The starting design is a 121-residue nanobody (VHH) for which modeling finds no reliable position on its target, the endoribonuclease YbeY. Every structure and binding outcome here is a computed prediction, not a measurement.

Target sequence: MIQVRNWTRQILLLQKFENGEVNVIFVNNRRIRDYNRDYRKIDRATDVLSFPMREGFGGDLHPDFLGDVMISLEMTEAEAKSYARAMDEQLLILLIHGILHLMGYDHEGSEAEEKKMIRRERFILKKIQDRSRGI

Starting nanobody: QVQLQESGGGLVQAGGSLRLSCTYSGQTFGILIMGWFRQAPGKERETVATILGPAGRTQYADAVKGRFTISRDNAKDTVYLEMNSLKPEDTAVYYCASGRYRRGTLKPTNWGQGTQVTVSS

Computed backbone of the complex, before any changes:
Amino acid sequence: MIQVRNWTRQILLLQKFENGEVNVIFVNNRRIRDYNRDYRKIDRATDVLSFPMREGFGGDLHPDFLGDVMISLEMTEAEAKSYARAMDEQLLILLIHGILHLMGYDHEGSEAEEKKMIRRERFILKKIQDRSRGI
Amino acid sequence: QVQLQESGGGLVQAGGSLRLSCTYSGQTFGILIMGWFRQAPGKERETVATILGPAGRTQYADAVKGRFTISRDNAKDTVYLEMNSLKPEDTAVYYCASGRYRRGTLKPTNWGQGTQVTVSS
């Protein structure tokens, strides 16, 4: 998990929230389905869920804690195969997506909000991939 | 519907210890946020400690850091508050609360009835 920790720090730096804290949790499809049902009222597995914690219940104690990102490794692997993509690249894509949701981006809102999120995801992915290649 | 029941309060001398328990029942899937709150007479209810999200991250008010420990036992559907080095200013009714994410909002959705903790000099 050292690589996920490193990616998380890079994403937070690019989002200008370097003091932010994020927990990343890996689960199977059955477990993430349970959370998706209870949290979003959608009774099916998903690839990533975000649990934002900056505001509300207890938020006054921990202003730098963004929340949790939960990722299904089973679905990550299936998606990587489907897109003909390396597993670690797919994992990074989902991690970026999850952290942007913790920060308030919403791809299920308006079309404008969706496009804004997609542009930011692509920017972050490119920056992290360029750094890994020494570019 | 999550239902919460606190226990373990009582009278204790300064420097002593208590362990509060909060059992939760009903629909317990997705109980992602549990917390202990307290209310002293004439004061507003304040956050003491929280255990948040699927990772179970713990957070504490400054006044209780190093003295109180929140923990969760999912097998028993119970959250605990271990209180050590108790001080008279810890005297309050202690409430367990649960919350749930709804579209990025974290609000307590259920409260227990409360348990009295009294710390004598």

Residues are numbered sequentially along each chain, not by an antibody scheme. Each mutant is compared with the parent sequence, the best design up to that point.

Binding by the P54R mutant is predicted to trail that of the parent sequence. A rigid CDR2 proline gives way to a long, charged side chain, but neither design docks convincingly, so contacts cannot explain the loss. Proline stays.

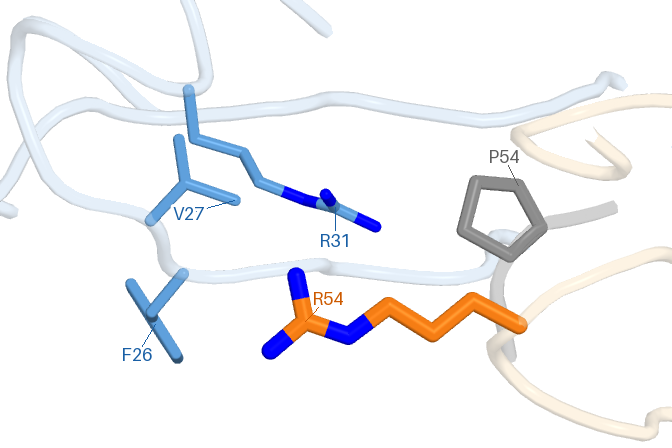
P54R near target F26, V27 and R31, with the old binder laid onto the new pose, the old side chain gray, the new one orange and target residues blue. Each close-up shows one of several predicted models, with close polar atoms joined by dashes; a bond that most other predictions lack is treated as absent in the text.

The L32S mutant is predicted to bind more weakly than the parent sequence. Serine removes hydrophobic surface from CDR1, although without a dependable pose for either design, no particular contact can be blamed. Leucine is retained.

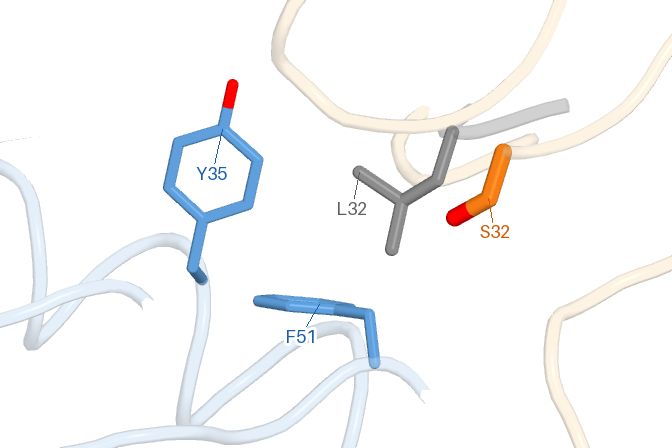
L32S with target Y35 and F51.

After G35N, the nanobody is expected to lose affinity relative to the parent sequence. The mutation adds a polar side chain at the end of CDR1, where glycine has none. Placement remains uncertain, leaving the cause open, and the mutation is dropped.

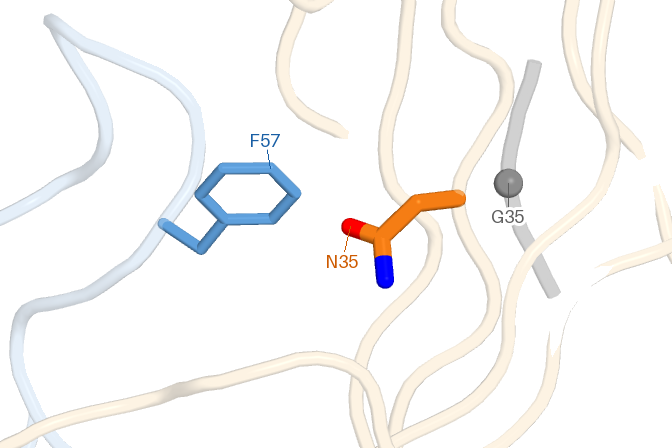
G35N with target F57.

G99A is a predicted improvement on the parent sequence. The nanobody now adopts a well-defined pose, with the new CDR3 alanine resting against target F57. Alanine adds a methyl group and restricts the backbone more than glycine does, and either effect could help seat the loop beside this aromatic ring. G99A is carried forward.

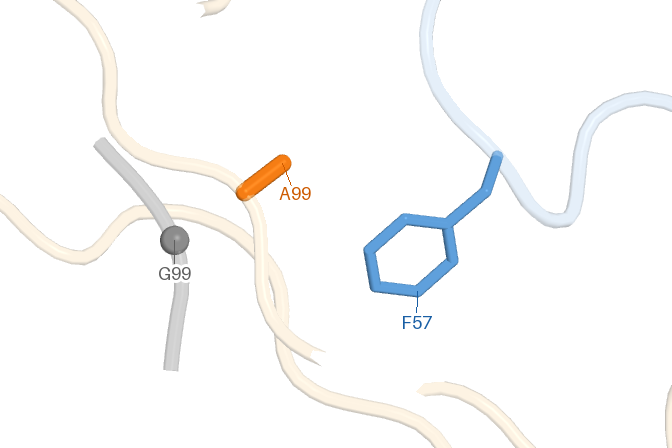
G99A with target F57.

Modeled binding by the M34R mutant resembles that of the parent sequence. At this CDR1 position, methionine and arginine both merely graze target F57, which may be why such different chemistry matters so little. Methionine stays.

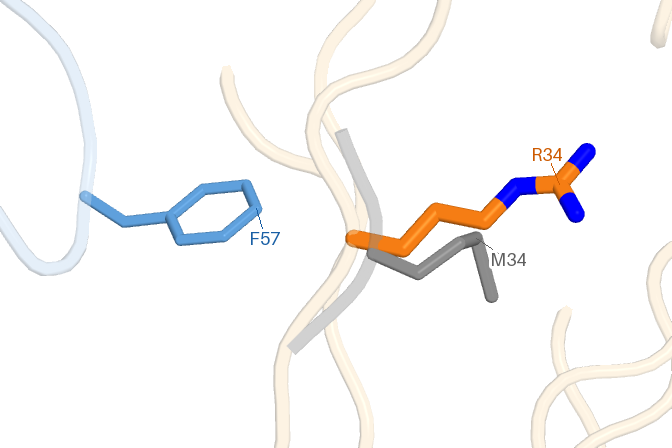
M34R with target F57.

The T50Y mutant is computed to bind more weakly than the parent sequence. The CDR2 threonine lies against target F57, whereas the tyrosine mutant has no reliable placement. A bulky ring probably crowds the space that the target phenylalanine occupies. Threonine is kept.

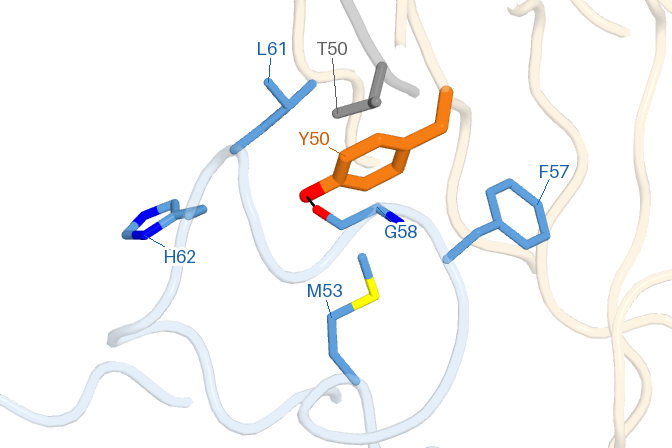
T50Y with target M53, F57, G58, L61 and H62.

After L52R, the nanobody shows a large predicted gain in affinity over the parent sequence. The CDR2 leucine packs against target M53 and F65. Arginine keeps the M53 contact, gives up F65, and hydrogen-bonds to the target backbone at P52, E55 and F57. Its long stem can still pack while its guanidinium group donates to backbone carbonyls, a combination that likely suits this stretch of the target.

The pose also shifts, so the benefit may extend beyond the arginine's own contacts. Binder T28 meets target D38, the backbone of binder R102 hydrogen-bonds to target E55, and binder R103 bonds to the backbone of target G104. Meanwhile, binder T47 leaves target L61, and binder A97 leaves target F57. L52R joins G99A in the parent sequence.

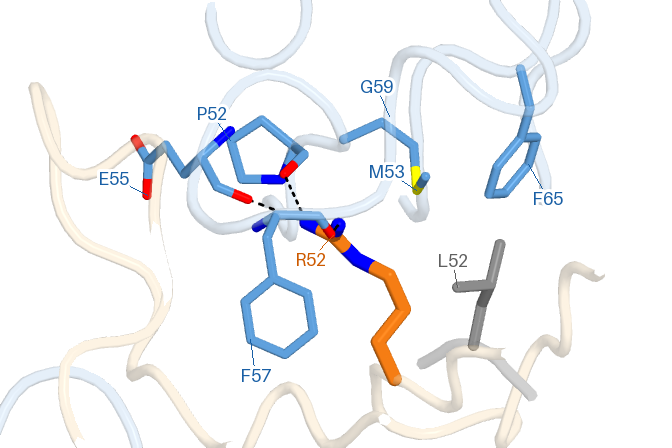
L52R with target P52, M53, E55, F57 and F65.

I31L is a large predicted regression from the parent sequence. The CDR1 isoleucine nestles against Y35, D38 and Y39 on a target helix, but with leucine the docking becomes uncertain. Because the residues are isomers, branching and shape probably matter more here than hydrophobicity alone. Isoleucine stays.

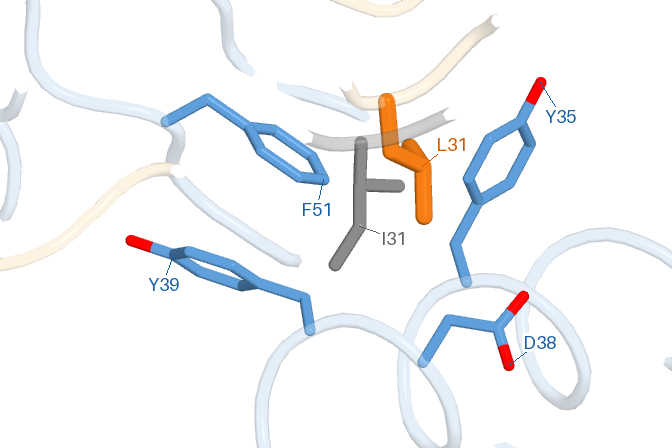
I31L with target Y35, D38, Y39 and F51.

Binding by the P108A mutant is predicted to fall far behind that of the parent sequence. The CDR3 proline contacts target F57, and alanine leaves the complex without a clear pose. The proline ring may both supply a packing surface and hold the loop in shape. The mutation is discarded.

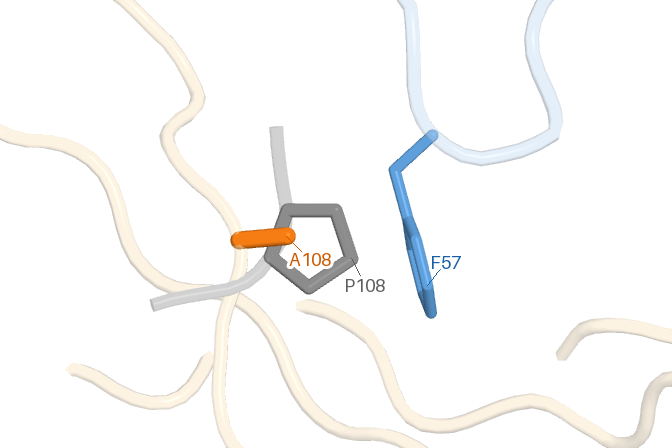
P108A with target F57.

The P54A mutant is expected to bind far more weakly than the parent sequence. In the docked parent, this CDR2 proline sits among target strand residues I25, F51, D68 and M70 and helix residue Y35. The alanine mutant has no dependable pose, plausibly because it fills less of this site and frees the backbone. Proline is retained.

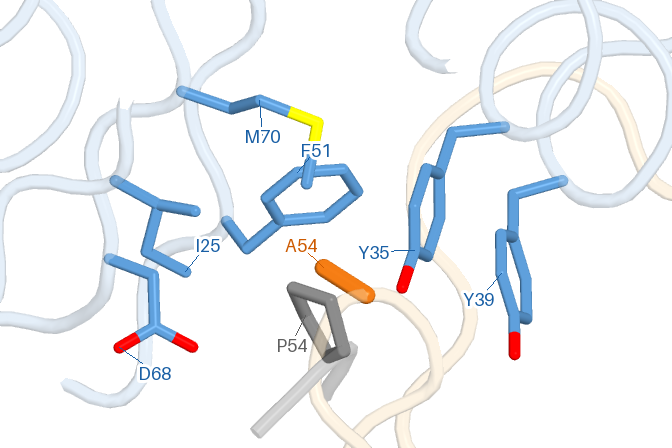
P54A with target I25, Y35, F51, D68 and M70.

After T105L, modeled affinity drops sharply relative to the parent sequence. The CDR3 threonine makes a backbone-to-backbone hydrogen bond with target G56, while the mutant cannot be placed reliably. Leucine has the same backbone groups, so that contact alone does not explain the loss, though an altered loop conformation might. Threonine stays.

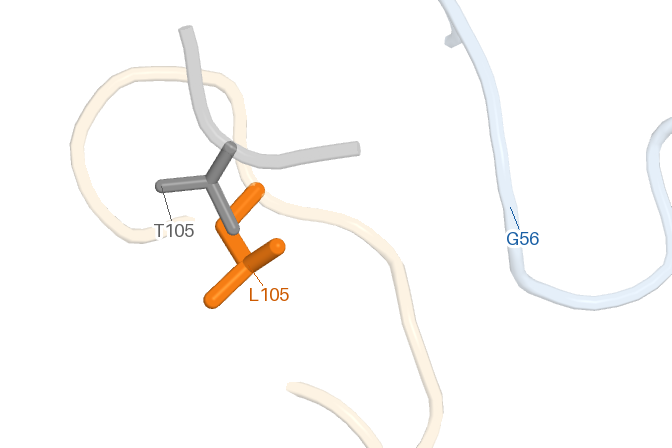
T105L with target G56.

R103G is computed to be a major step back from the parent sequence. It removes the CDR3 side chain that hydrogen-bonds to the backbone of target G104, and the pose becomes ill-defined. Both the missing bond and the flexibility of glycine could contribute. Arginine is kept.

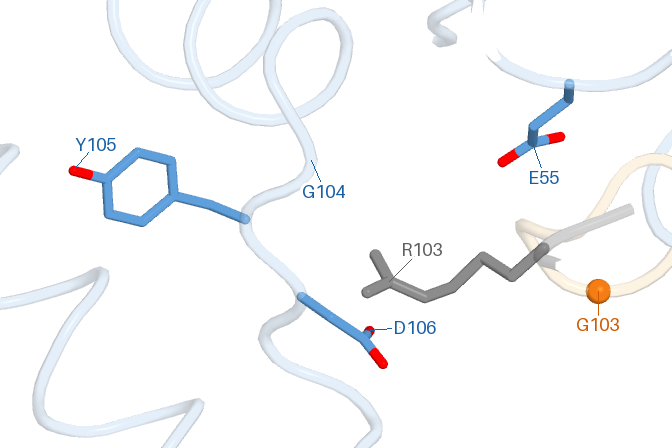
R103G, with the mutant laid onto the earlier design's pose, beside target E55, G104, Y105 and D106.

Predicted binding by the S98N mutant lags far behind that of the parent sequence. The CDR3 serine only brushes target F57, yet asparagine leaves no convincing pose. So slight a contact explains little, and the larger amide may instead disturb the base of the loop. Serine stays.

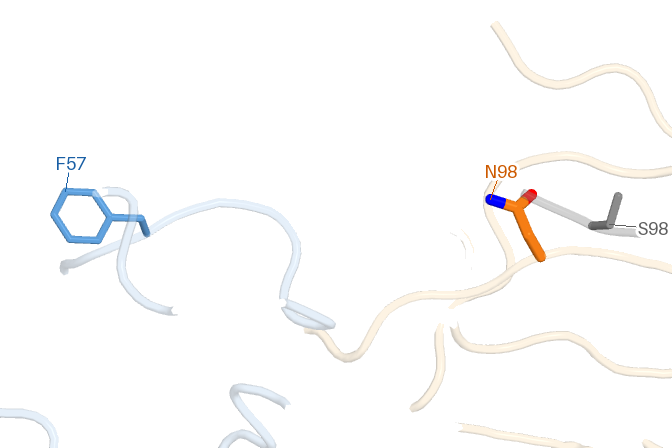
S98N with target F57.

The P54I mutant is predicted to bind much more weakly than the parent sequence. Isoleucine offers hydrophobic bulk where proline meets target I25, Y35, F51, D68 and M70, but no settled pose results. With arginine and alanine also unfavorable, the likely requirement is proline's compact ring and constrained backbone. The parent is unchanged.

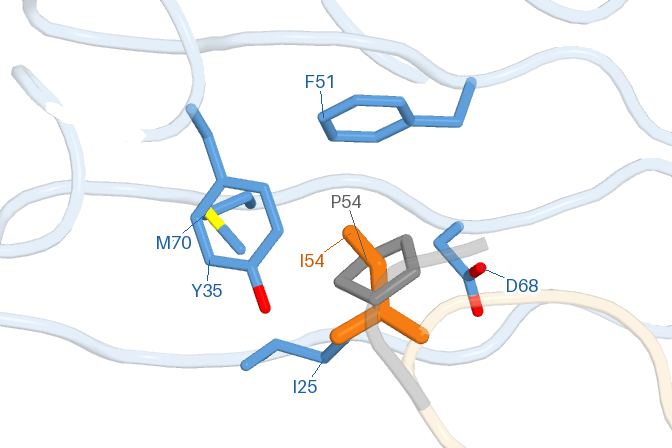
P54I with target I25, Y35, F51, D68 and M70.

After I33A, the nanobody is expected to gain greatly in affinity over the parent sequence. Both residues contact target F57 from CDR1, but with alanine the pose shifts. Binder L32 now packs against target F51, and framework T47 hydrogen-bonds to target D60 and regains target L61. In exchange, binder T28 loses target D38, and binder I31 loses target Y35 and D38. The smaller side chain probably lets the nanobody settle more favorably around the phenylalanine. I33A is carried forward.

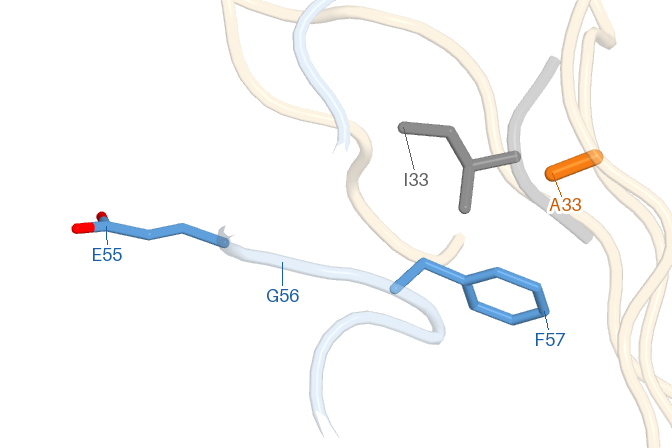
I33A with target E55, G56 and F57.

Y101F is a predicted regression from the parent sequence. The CDR3 tyrosine packs against target F51 and P52 and hydrogen-bonds to their backbone. Phenylalanine preserves the packing and adds target Y39, but loses the hydrogen bonding. The hydroxyl thus appears to be worth more than the added aromatic contact, and tyrosine stays.

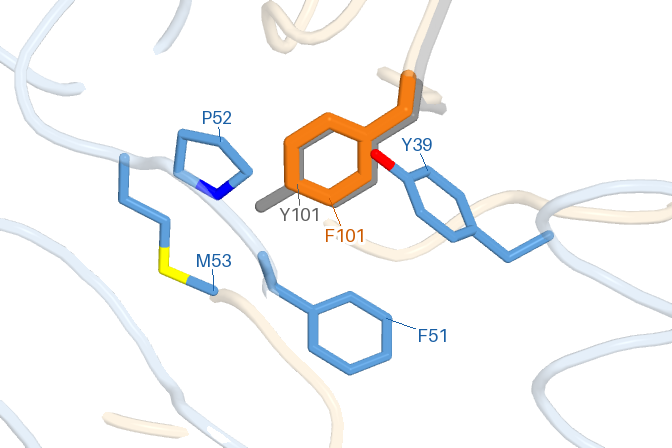
Y101F with target Y39, F51, P52 and M53.

The best design overall combines I33A, L52R and G99A. It has a confidently modeled interface and is predicted to bind far better than the starting nanobody.

Final sequence: QVQLQESGGGLVQAGGSLRLSCTYSGQTFGILAMGWFRQAPGKERETVATIRGPAGRTQYADAVKGRFTISRDNAKDTVYLEMNSLKPEDTAVYYCASARYRRGTLKPTNWGQGTQVTVSS

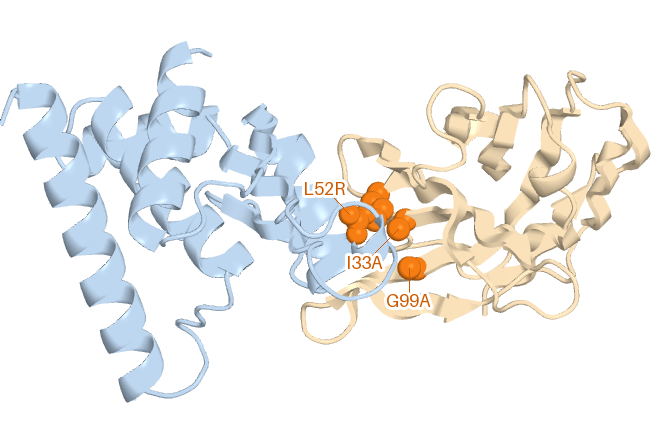
The final complex, with the target pale blue, the binder pale orange and the side chains changed by I33A, L52R and G99A as orange spheres.

The predictions favor a binder that surrounds target F57 while leaving room for its ring. Binder A33, F37, R52, A97, A99, L106 and P108 all pack against it. Alanine is preferred to isoleucine at binder position 33 and to glycine at 99, while position 108 favors proline over alanine.

They also favor hydrogen bonds to the nearby target backbone. In the final model, binder R52 bonds to target M53 and F57, binder Y101 to target F51 and P52, and the backbone of binder L106 to target F57. Binder P54 covers the patch around target I25, F51 and M70, and hydrophobic binder L32 meets target Y35, Y39 and F51. Further polar contacts, untested by mutation, link binder T47 to target D60, binder Q59 to target H62, and binder R57 to target E21 through a salt bridge.

On the binder, the predictions disfavor replacing P54, putting a bulky ring at 50 or serine at 32, and removing the Y101 hydroxyl. They also argue for keeping I31, G35, S98, R103 and T105, where the tested substitutions lower predicted affinity in earlier parents even though these residues contribute little direct contact to the final interface.